Q: The target is an SCP2 domain-containing protein from Poaceae, shown as what may be a single domain: MDGSSLKSAQLLEQMRLHMATDAGKDITKKVGLVYQFNISPKKIGVDEEIFVVDLKKGEVTKGPYEGKPDATFSFTDC

The starting minibinder is: DSARAKVFLWIARIAANSGDDVRVTMPKPLAKAWLSALKSPEGLEEIRRAISEAGPGSTETFRKLIKAIGKDEEPLAEDVIKKFEQ

Predicted structure:
């Protein structure tokens, strides 16, 4: 696992914590969409990591969204 | 819209950490709404903040992100890019 997966997980955790604040709840209510993030390391043998930022429920989860996300962001790292 | 601009800041920080290839899949009306929000004074400030936090070398990453969002709205995406690079 390269350092970008750890950094991305930290940034997503910071996002999750912000979504619990009054300001974050306001953003969640105003946006109200589901975003999926696919982060693919370039290294052989390292798996893609998928995160879902659910601005309908105010949650950040790991793994693919069970429905259809409103937008998908795919990044290749390394 | 300020809310969309703030979400862009979060996504931009992830993009700066992740590197080169950026692909975005979203409906055209949503992409247009995003680019319009990013063109606003609030949106441009959030883009500039993201670049400041990630370092000036990140400007190309953010250009690629905006282009990926607006792949079917190229004139609007280019306008956003021109404005934040001023």
């Amino acid at each position: 696992m390269d350092g970008s997966s750890l950094k991305s997980a930290q940034l997503l955790e910071q996002m999750r914590l912000h979504m619990a604040t009054d300001a974050g709840k306001d953003i969640t209510k105003k946006v109200g969409l589901v975003y999926q993030f696919n982060i693919s390391p370039k290294k052989i043998g390292v798996d893609e990591e998928i995160f879902v930022v659910d601005l309908k429920k105010g949650e950040v989860t790991k793994g693919p969204y069970e429905g259809k996300p409103d937008a998908t962001f795919s990044f290749t790292d390394c | 819209d300020s809310a969309r601009a703030k979400v862009f800041l979060w996504i931009a920080r992830i993009a700066a950490n992740s590197g080169d290839d950026v692909r975005v899949t979203m409906p055209k009306p949503l992409a247009k709404a995003w680019l319009s929000a990013l063109k606003s004074p609030e949106g441009l400030e959030e883009i500039r903040r993201a670049i400041s936090e990630a370092g000036p070398g990140s400007t190309e990453t953010f250009r690629k992100l905006i282009k990926a969002i607006g792949k079917d709205e190229e004139p609007l995406a280019e306008d956003v890019i021109k404005k934040f690079e001023q």

A: All the structures and outcomes here are model predictions, untested by experiment.

Q: In the binder's first helix, I11 touches target F37 and F73, and R13 touches target L11. What does I11P+R13K do?

A: Predicted binding is about the same, so the starting design remains the current lead. Both new residues keep those partners. Proline usually strains a helix, and the contacts don't explain its tolerance here.

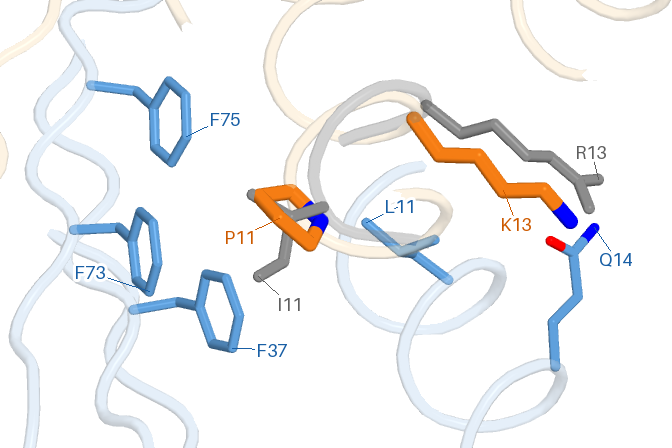
I11P+R13K near target L11, F37 and F73, with old side chains gray, new ones orange and target residues blue. Dashes in these pictures mark polar contacts in a single prediction; the discussion ignores those that don't recur across predictions.

Q: And I14A+L65I? Binder I14 nestles among target L11, L12, F37 and F75, while L65, in the fourth helix, grazes F73 and F75.

A: Computed binding goes down. A14 reaches only target S8, and I65 has no lasting contact. Alanine is probably too small for that hydrophobic pocket, though L65I may contribute.

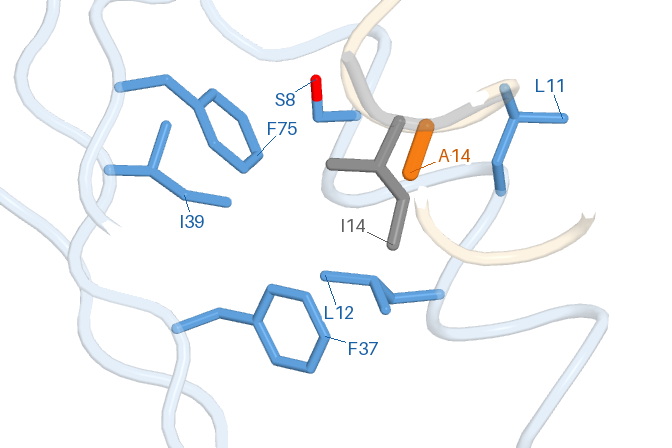
I14A beside target S8, L11, L12, F37 and F75.

Q: V22, on the binder's strand, lies against target F75, and L30, in its second helix, against target L33 and D70. How does V22H+L30A fare?

A: The prediction hardly moves. H22 still meets F75, and binder G19 gains a backbone hydrogen bond to target T76. A30 loses contact, suggesting the leucine adds little.

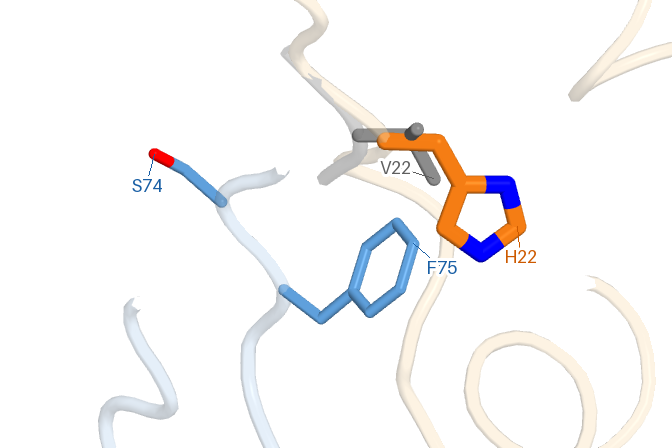
V22H beside target S74 and F75.

Q: What about N17T+W34L? Binder N17 touches target K7; W34 rests on target Y35 and F73, hydrogen-bonding to Y35.

A: There is no real predicted change. T17 keeps K7, while L34 lets go of the target. Binder I11 now reaches Y35, which may compensate.

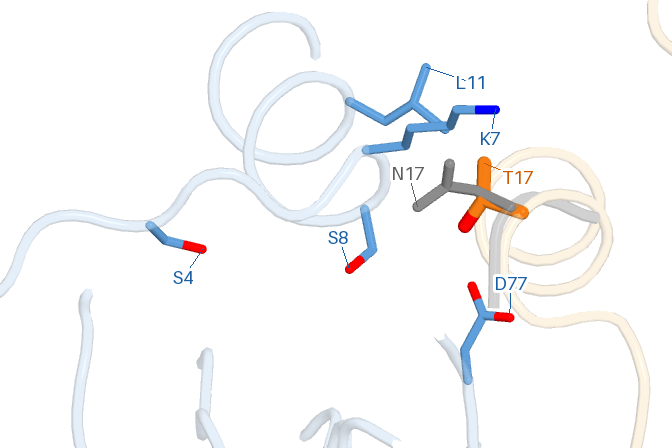
N17T near target K7, S8 and L11.

Q: Binder A15 touches target F75, and R23 pairs its backbone with target S74. What happens with A15R+R23L?

A: It gives a predicted loss. Both contacts persist, so they don't explain it. A long, charged arginine may be unwelcome beside the phenylalanine.

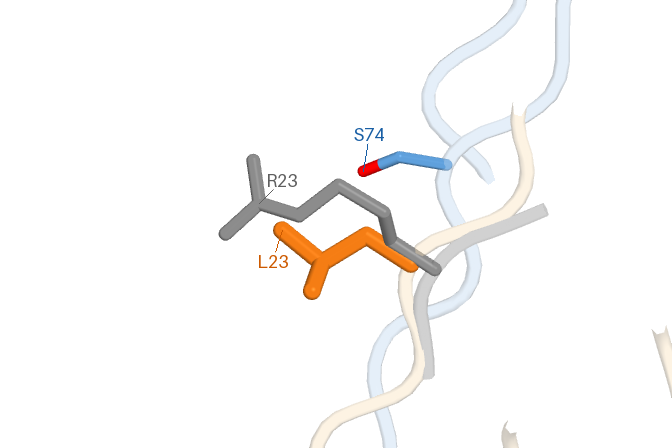
R23L beside target S74.

Q: I14Q+A15M changes the binder's pocket-filling isoleucine and the alanine beside target F75. What is the result?

A: Predicted binding is weaker. M15 keeps F75. Q14 hydrogen-bonds to target S8 and retains L11 and F75, but gives up L12 and F37. A polar amide plausibly suits this greasy pocket poorly, although methionine could share the blame.

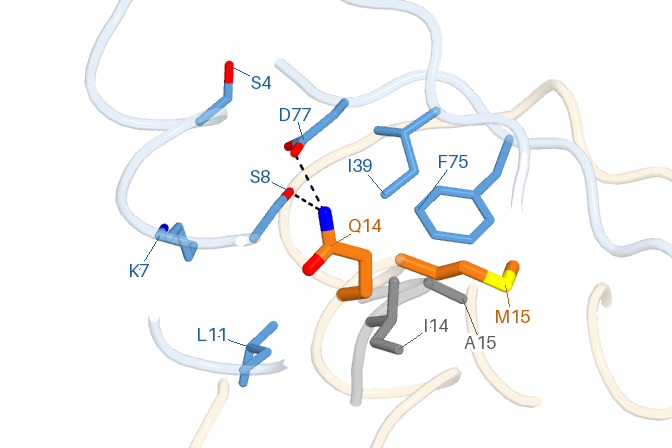
I14Q+A15M near target S8, L11 and F75.

Q: Binder D21 makes a backbone hydrogen bond to target T76, and L30 meets target L33 and D70. What of D21L+L30R?

A: Computed binding drops. R30 adds a salt bridge and a hydrogen bond to D70, but L21 leans on target F75 and loses the T76 bond. Weakened strand pairing may outweigh the new charge pair.

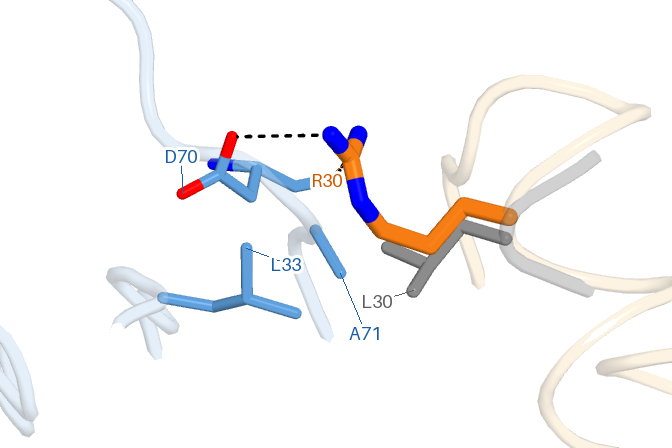
L30R near target L33, D70 and A71.

Q: Binder W10 spans target M15, H18, M19 and I27, and V22 touches target F75. How about W10T+V22H?

A: This mutant shows a predicted loss. H22 keeps F75, but T10 retains only M15. Since V22H was tolerated earlier, losing the broad tryptophan ring is the likelier cause.

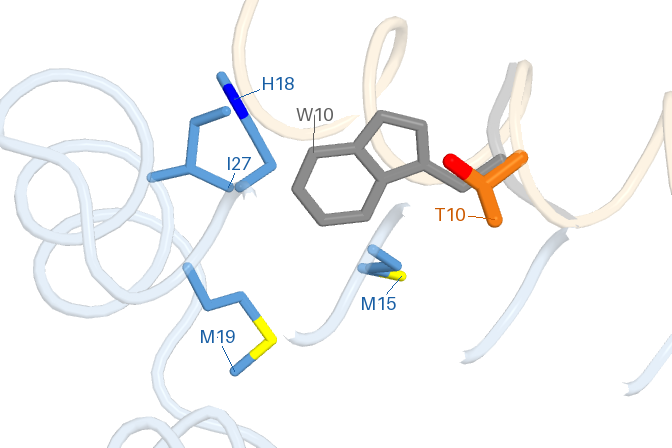
W10T facing target M15, H18, M19 and I27.

Q: Binder R4, in the first helix, brushes target V31, and V24, on the strand, contacts target F73. Does R4H+V24A matter?

A: Computed binding stays roughly level. H4 remains peripheral and A24 still reaches F73, so neither original side chain seems essential.

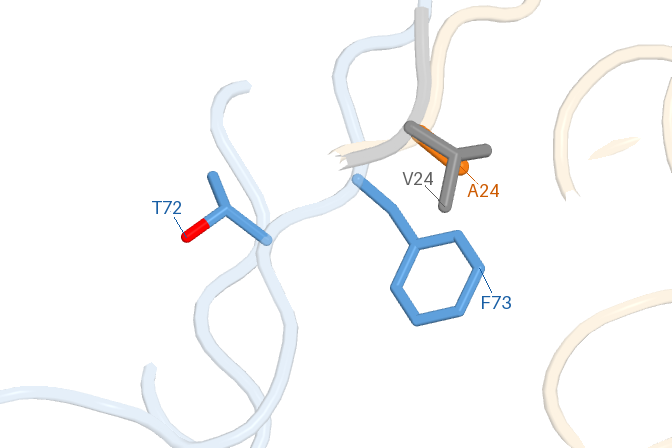
V24A beside target T72 and F73.

Q: And A3P+N17A, where binder A3 sits against target K30 and N17 against target K7?

A: The predicted effect is negligible. P3 keeps K30, and proline is usually easy to fit near a helix's start. A17 only skims the target, while binder S18 gains a hydrogen bond to target S8.

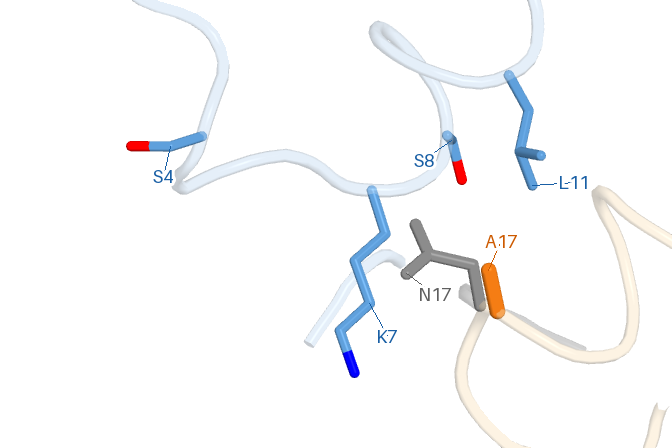
N17A near target K7, S8 and L11.

Q: N17A+L30E again replaces the binder's asparagine by target K7, along with the leucine by target L33 and D70. How does it do?

A: It brings a predicted gain and becomes the current lead. A17 touches K7, and the bond from binder S18 to target S8 reappears. E30 keeps L33 and hydrogen-bonds to target Y35, whose hydroxyl suits a carboxylate. Because N17A gave no gain alongside A3P, glutamate is the likelier contributor, perhaps in combination with the alanine.

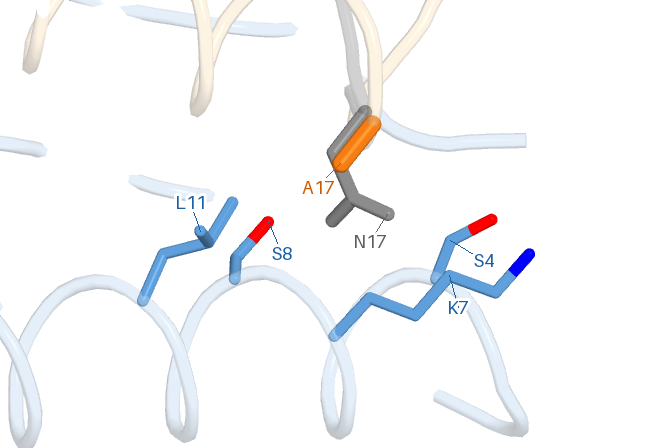
N17A, from N17A+L30E, near target K7, S8 and L11.

Q: In this lead, binder R4 grazes target V31, L33 and Y35, and I69, in the fourth helix, grazes F73. What follows from R4N+I69T?

A: Computed binding falls. N4 stays marginal, T69 loses contact, and binder E30 no longer bonds to Y35. That lost bond may matter, or a polar residue at 69 may loosen the binder's own packing.

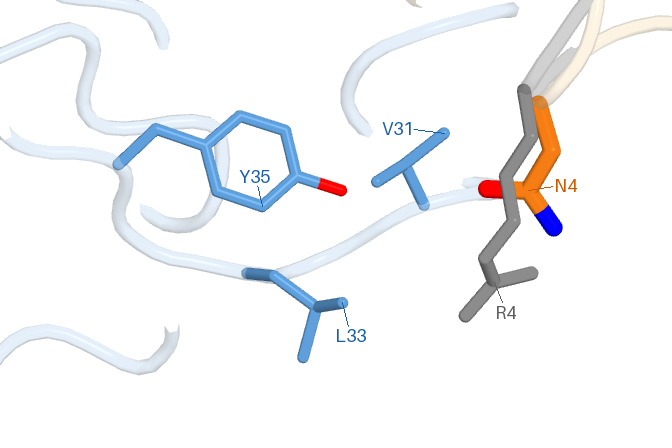
R4N near target V31, L33 and Y35.

Q: Binder W10 now covers target Q14, M15 and H18, while I11 meets target F37 and F73. What does W10F+I11R do?

A: The predicted loss is large. F10 holds only M15, and R11 sits against both phenylalanines. Burying a charge among aromatic rings is probably costly, and the smaller ring at 10 may add to the damage.

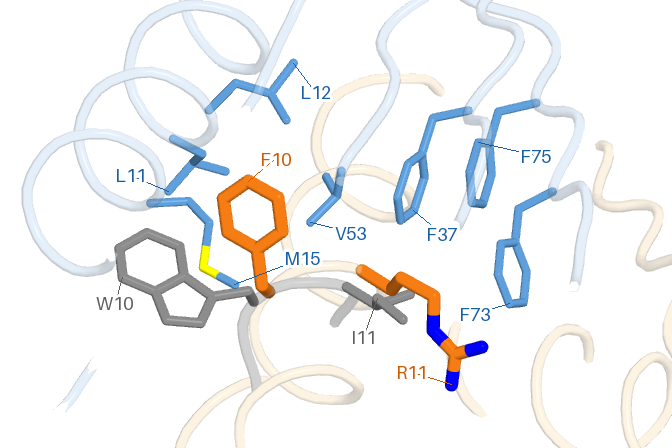
W10F+I11R near target M15, F37 and F73.

Q: What about R13E+I69N, given that binder R13 rests on target L11 and I69 lightly touches target F73?

A: Predicted binding is much weaker. E13 scarcely reaches L11, and N69 has no stable contact. These small differences don't explain so large a drop. Position 69 may need to stay hydrophobic, or the charge reversal at 13 may be harmful.

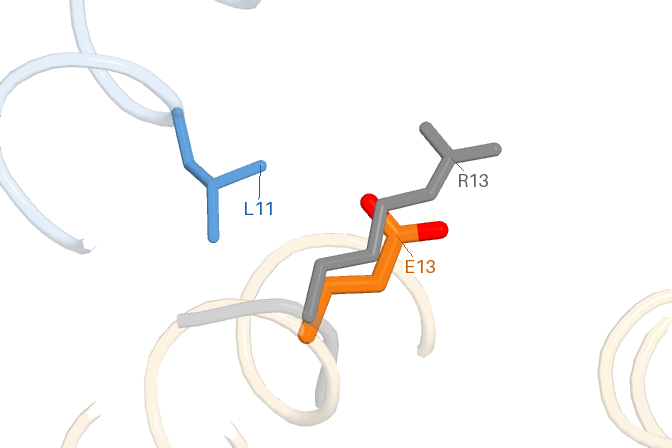
R13E beside target L11.

Q: Binder D1, at the chain's tip, has no regular target partner, and V22 lies on target F75. How does D1S+V22I fare?

A: Computed binding goes up, making this the current lead. S1 remains free and I22 keeps F75, while binder S18 and D20 newly reach target D77 and C78. The larger isoleucine may seat the strand better, though its effect isn't separated from that of D1S.

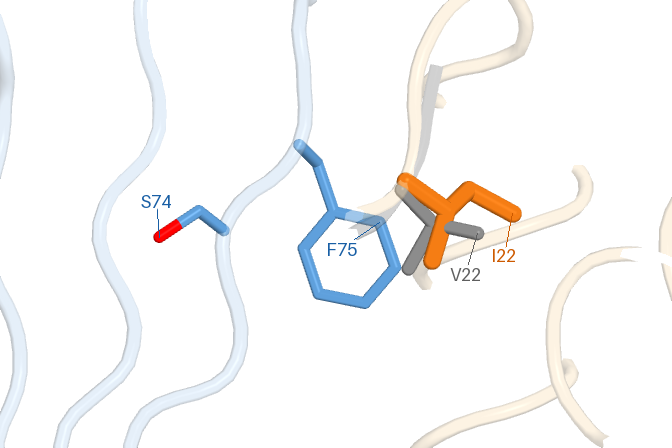
V22I beside target S74 and F75.

Q: Binder A15 borders target F75, and T25 pairs its backbone with target T72. What comes of A15I+T25S?

A: The result is a predicted loss. Both contacts survive, but binder I14 slips off target F37 and F75, and R13 off L11. Extra bulk at 15 may displace the helix, consistent with the arginine and methionine mutants. Serine also favors strands less than threonine does.

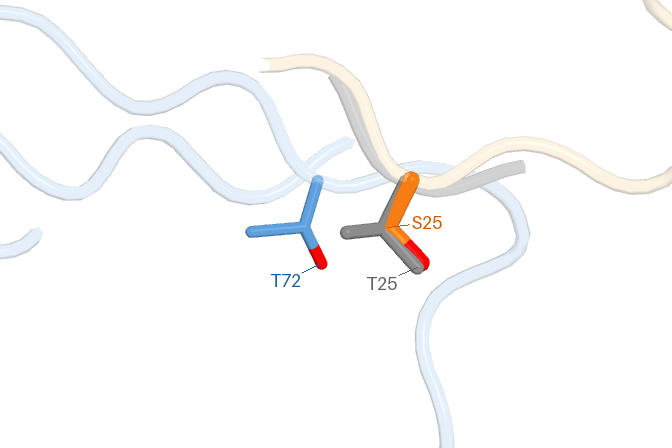
T25S beside target T72.

Q: And W10M+T25Y, replacing the binder's tryptophan over target Q14, M15 and H18 and the threonine paired with target T72?

A: Predicted binding weakens. Y25 keeps the backbone bond and M10 reaches target M15, H18 and M19, but binder R13 loses L11 and I14 loses F37. Flexible methionine may brace the helix less well than tryptophan, though the tyrosine could also be responsible.

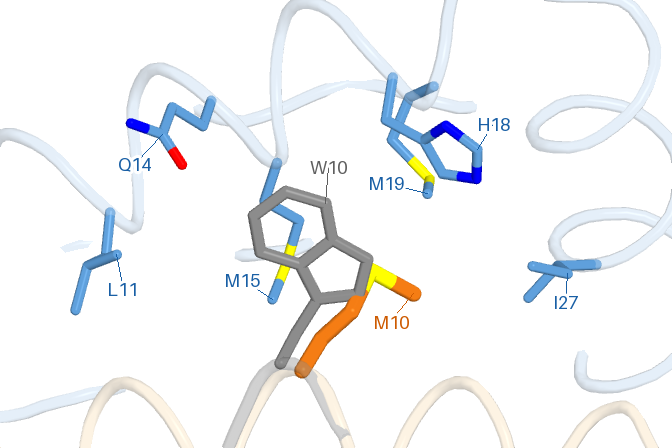
W10M near target Q14, M15, H18 and M19.

Q: Binder D21 bonds to the backbone of target T76, and I69 now rests on target F73. What does D21E+I69L give?

A: Computed binding is essentially unchanged, so the current lead stays. L69 keeps F73. E21 keeps T76 and forms a salt bridge with target K42, but binder D20 loses its own bridge to K42 and sits near the like-charged target D77. The exchange appears to cancel out.

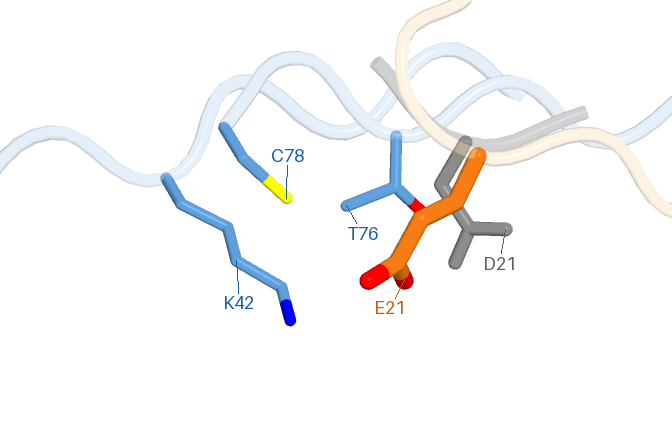
D21E near target K42, T76 and C78.

Q: Which design is best overall?

A: The one carrying D1S+N17A+V22I+L30E, with a confidently modelled interface and a large predicted gain over the start: SSARAKVFLWIARIAAASGDDIRVTMPKPEAKAWLSALKSPEGLEEIRRAISEAGPGSTETFRKLIKAIGKDEEPLAEDVIKKFEQ

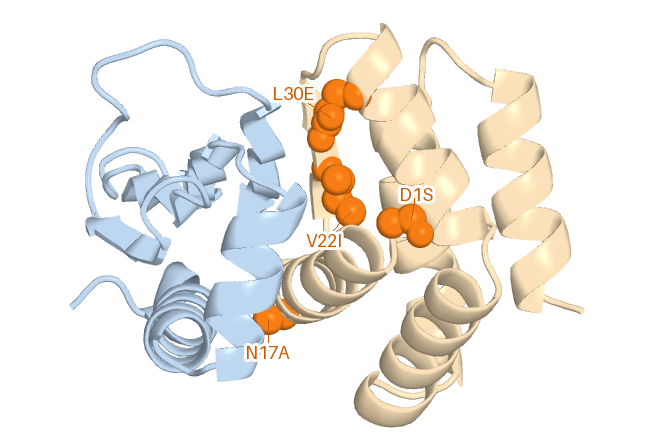
The final complex, with the target pale blue, the binder pale orange and the substituted side chains as orange spheres.

Q: What does this target want from a binder?

A: The predictions favor a helix covering its hydrophobic face and a strand pairing with target T72, S74 and T76 through binder positions 25, 23 and 21. On the helix, they favor tryptophan at 10 against target M15 and H18, uncharged residues at 11 against F37 and F73, isoleucine at 14 in the pocket by L12 and F75, and a small alanine at 15. Elsewhere, they lean toward isoleucine at 22 on target F75, an acid near target K42, glutamate at 30 for target Y35, and a hydrophobic residue at 69.

Substitutions came in pairs, so individual roles remain inferences. Still, the predictions argue against shrinking binder 10 or 14, enlarging 15, placing arginine at 11 or glutamate at 13, making 14 or 69 polar, and disrupting the strand pairing.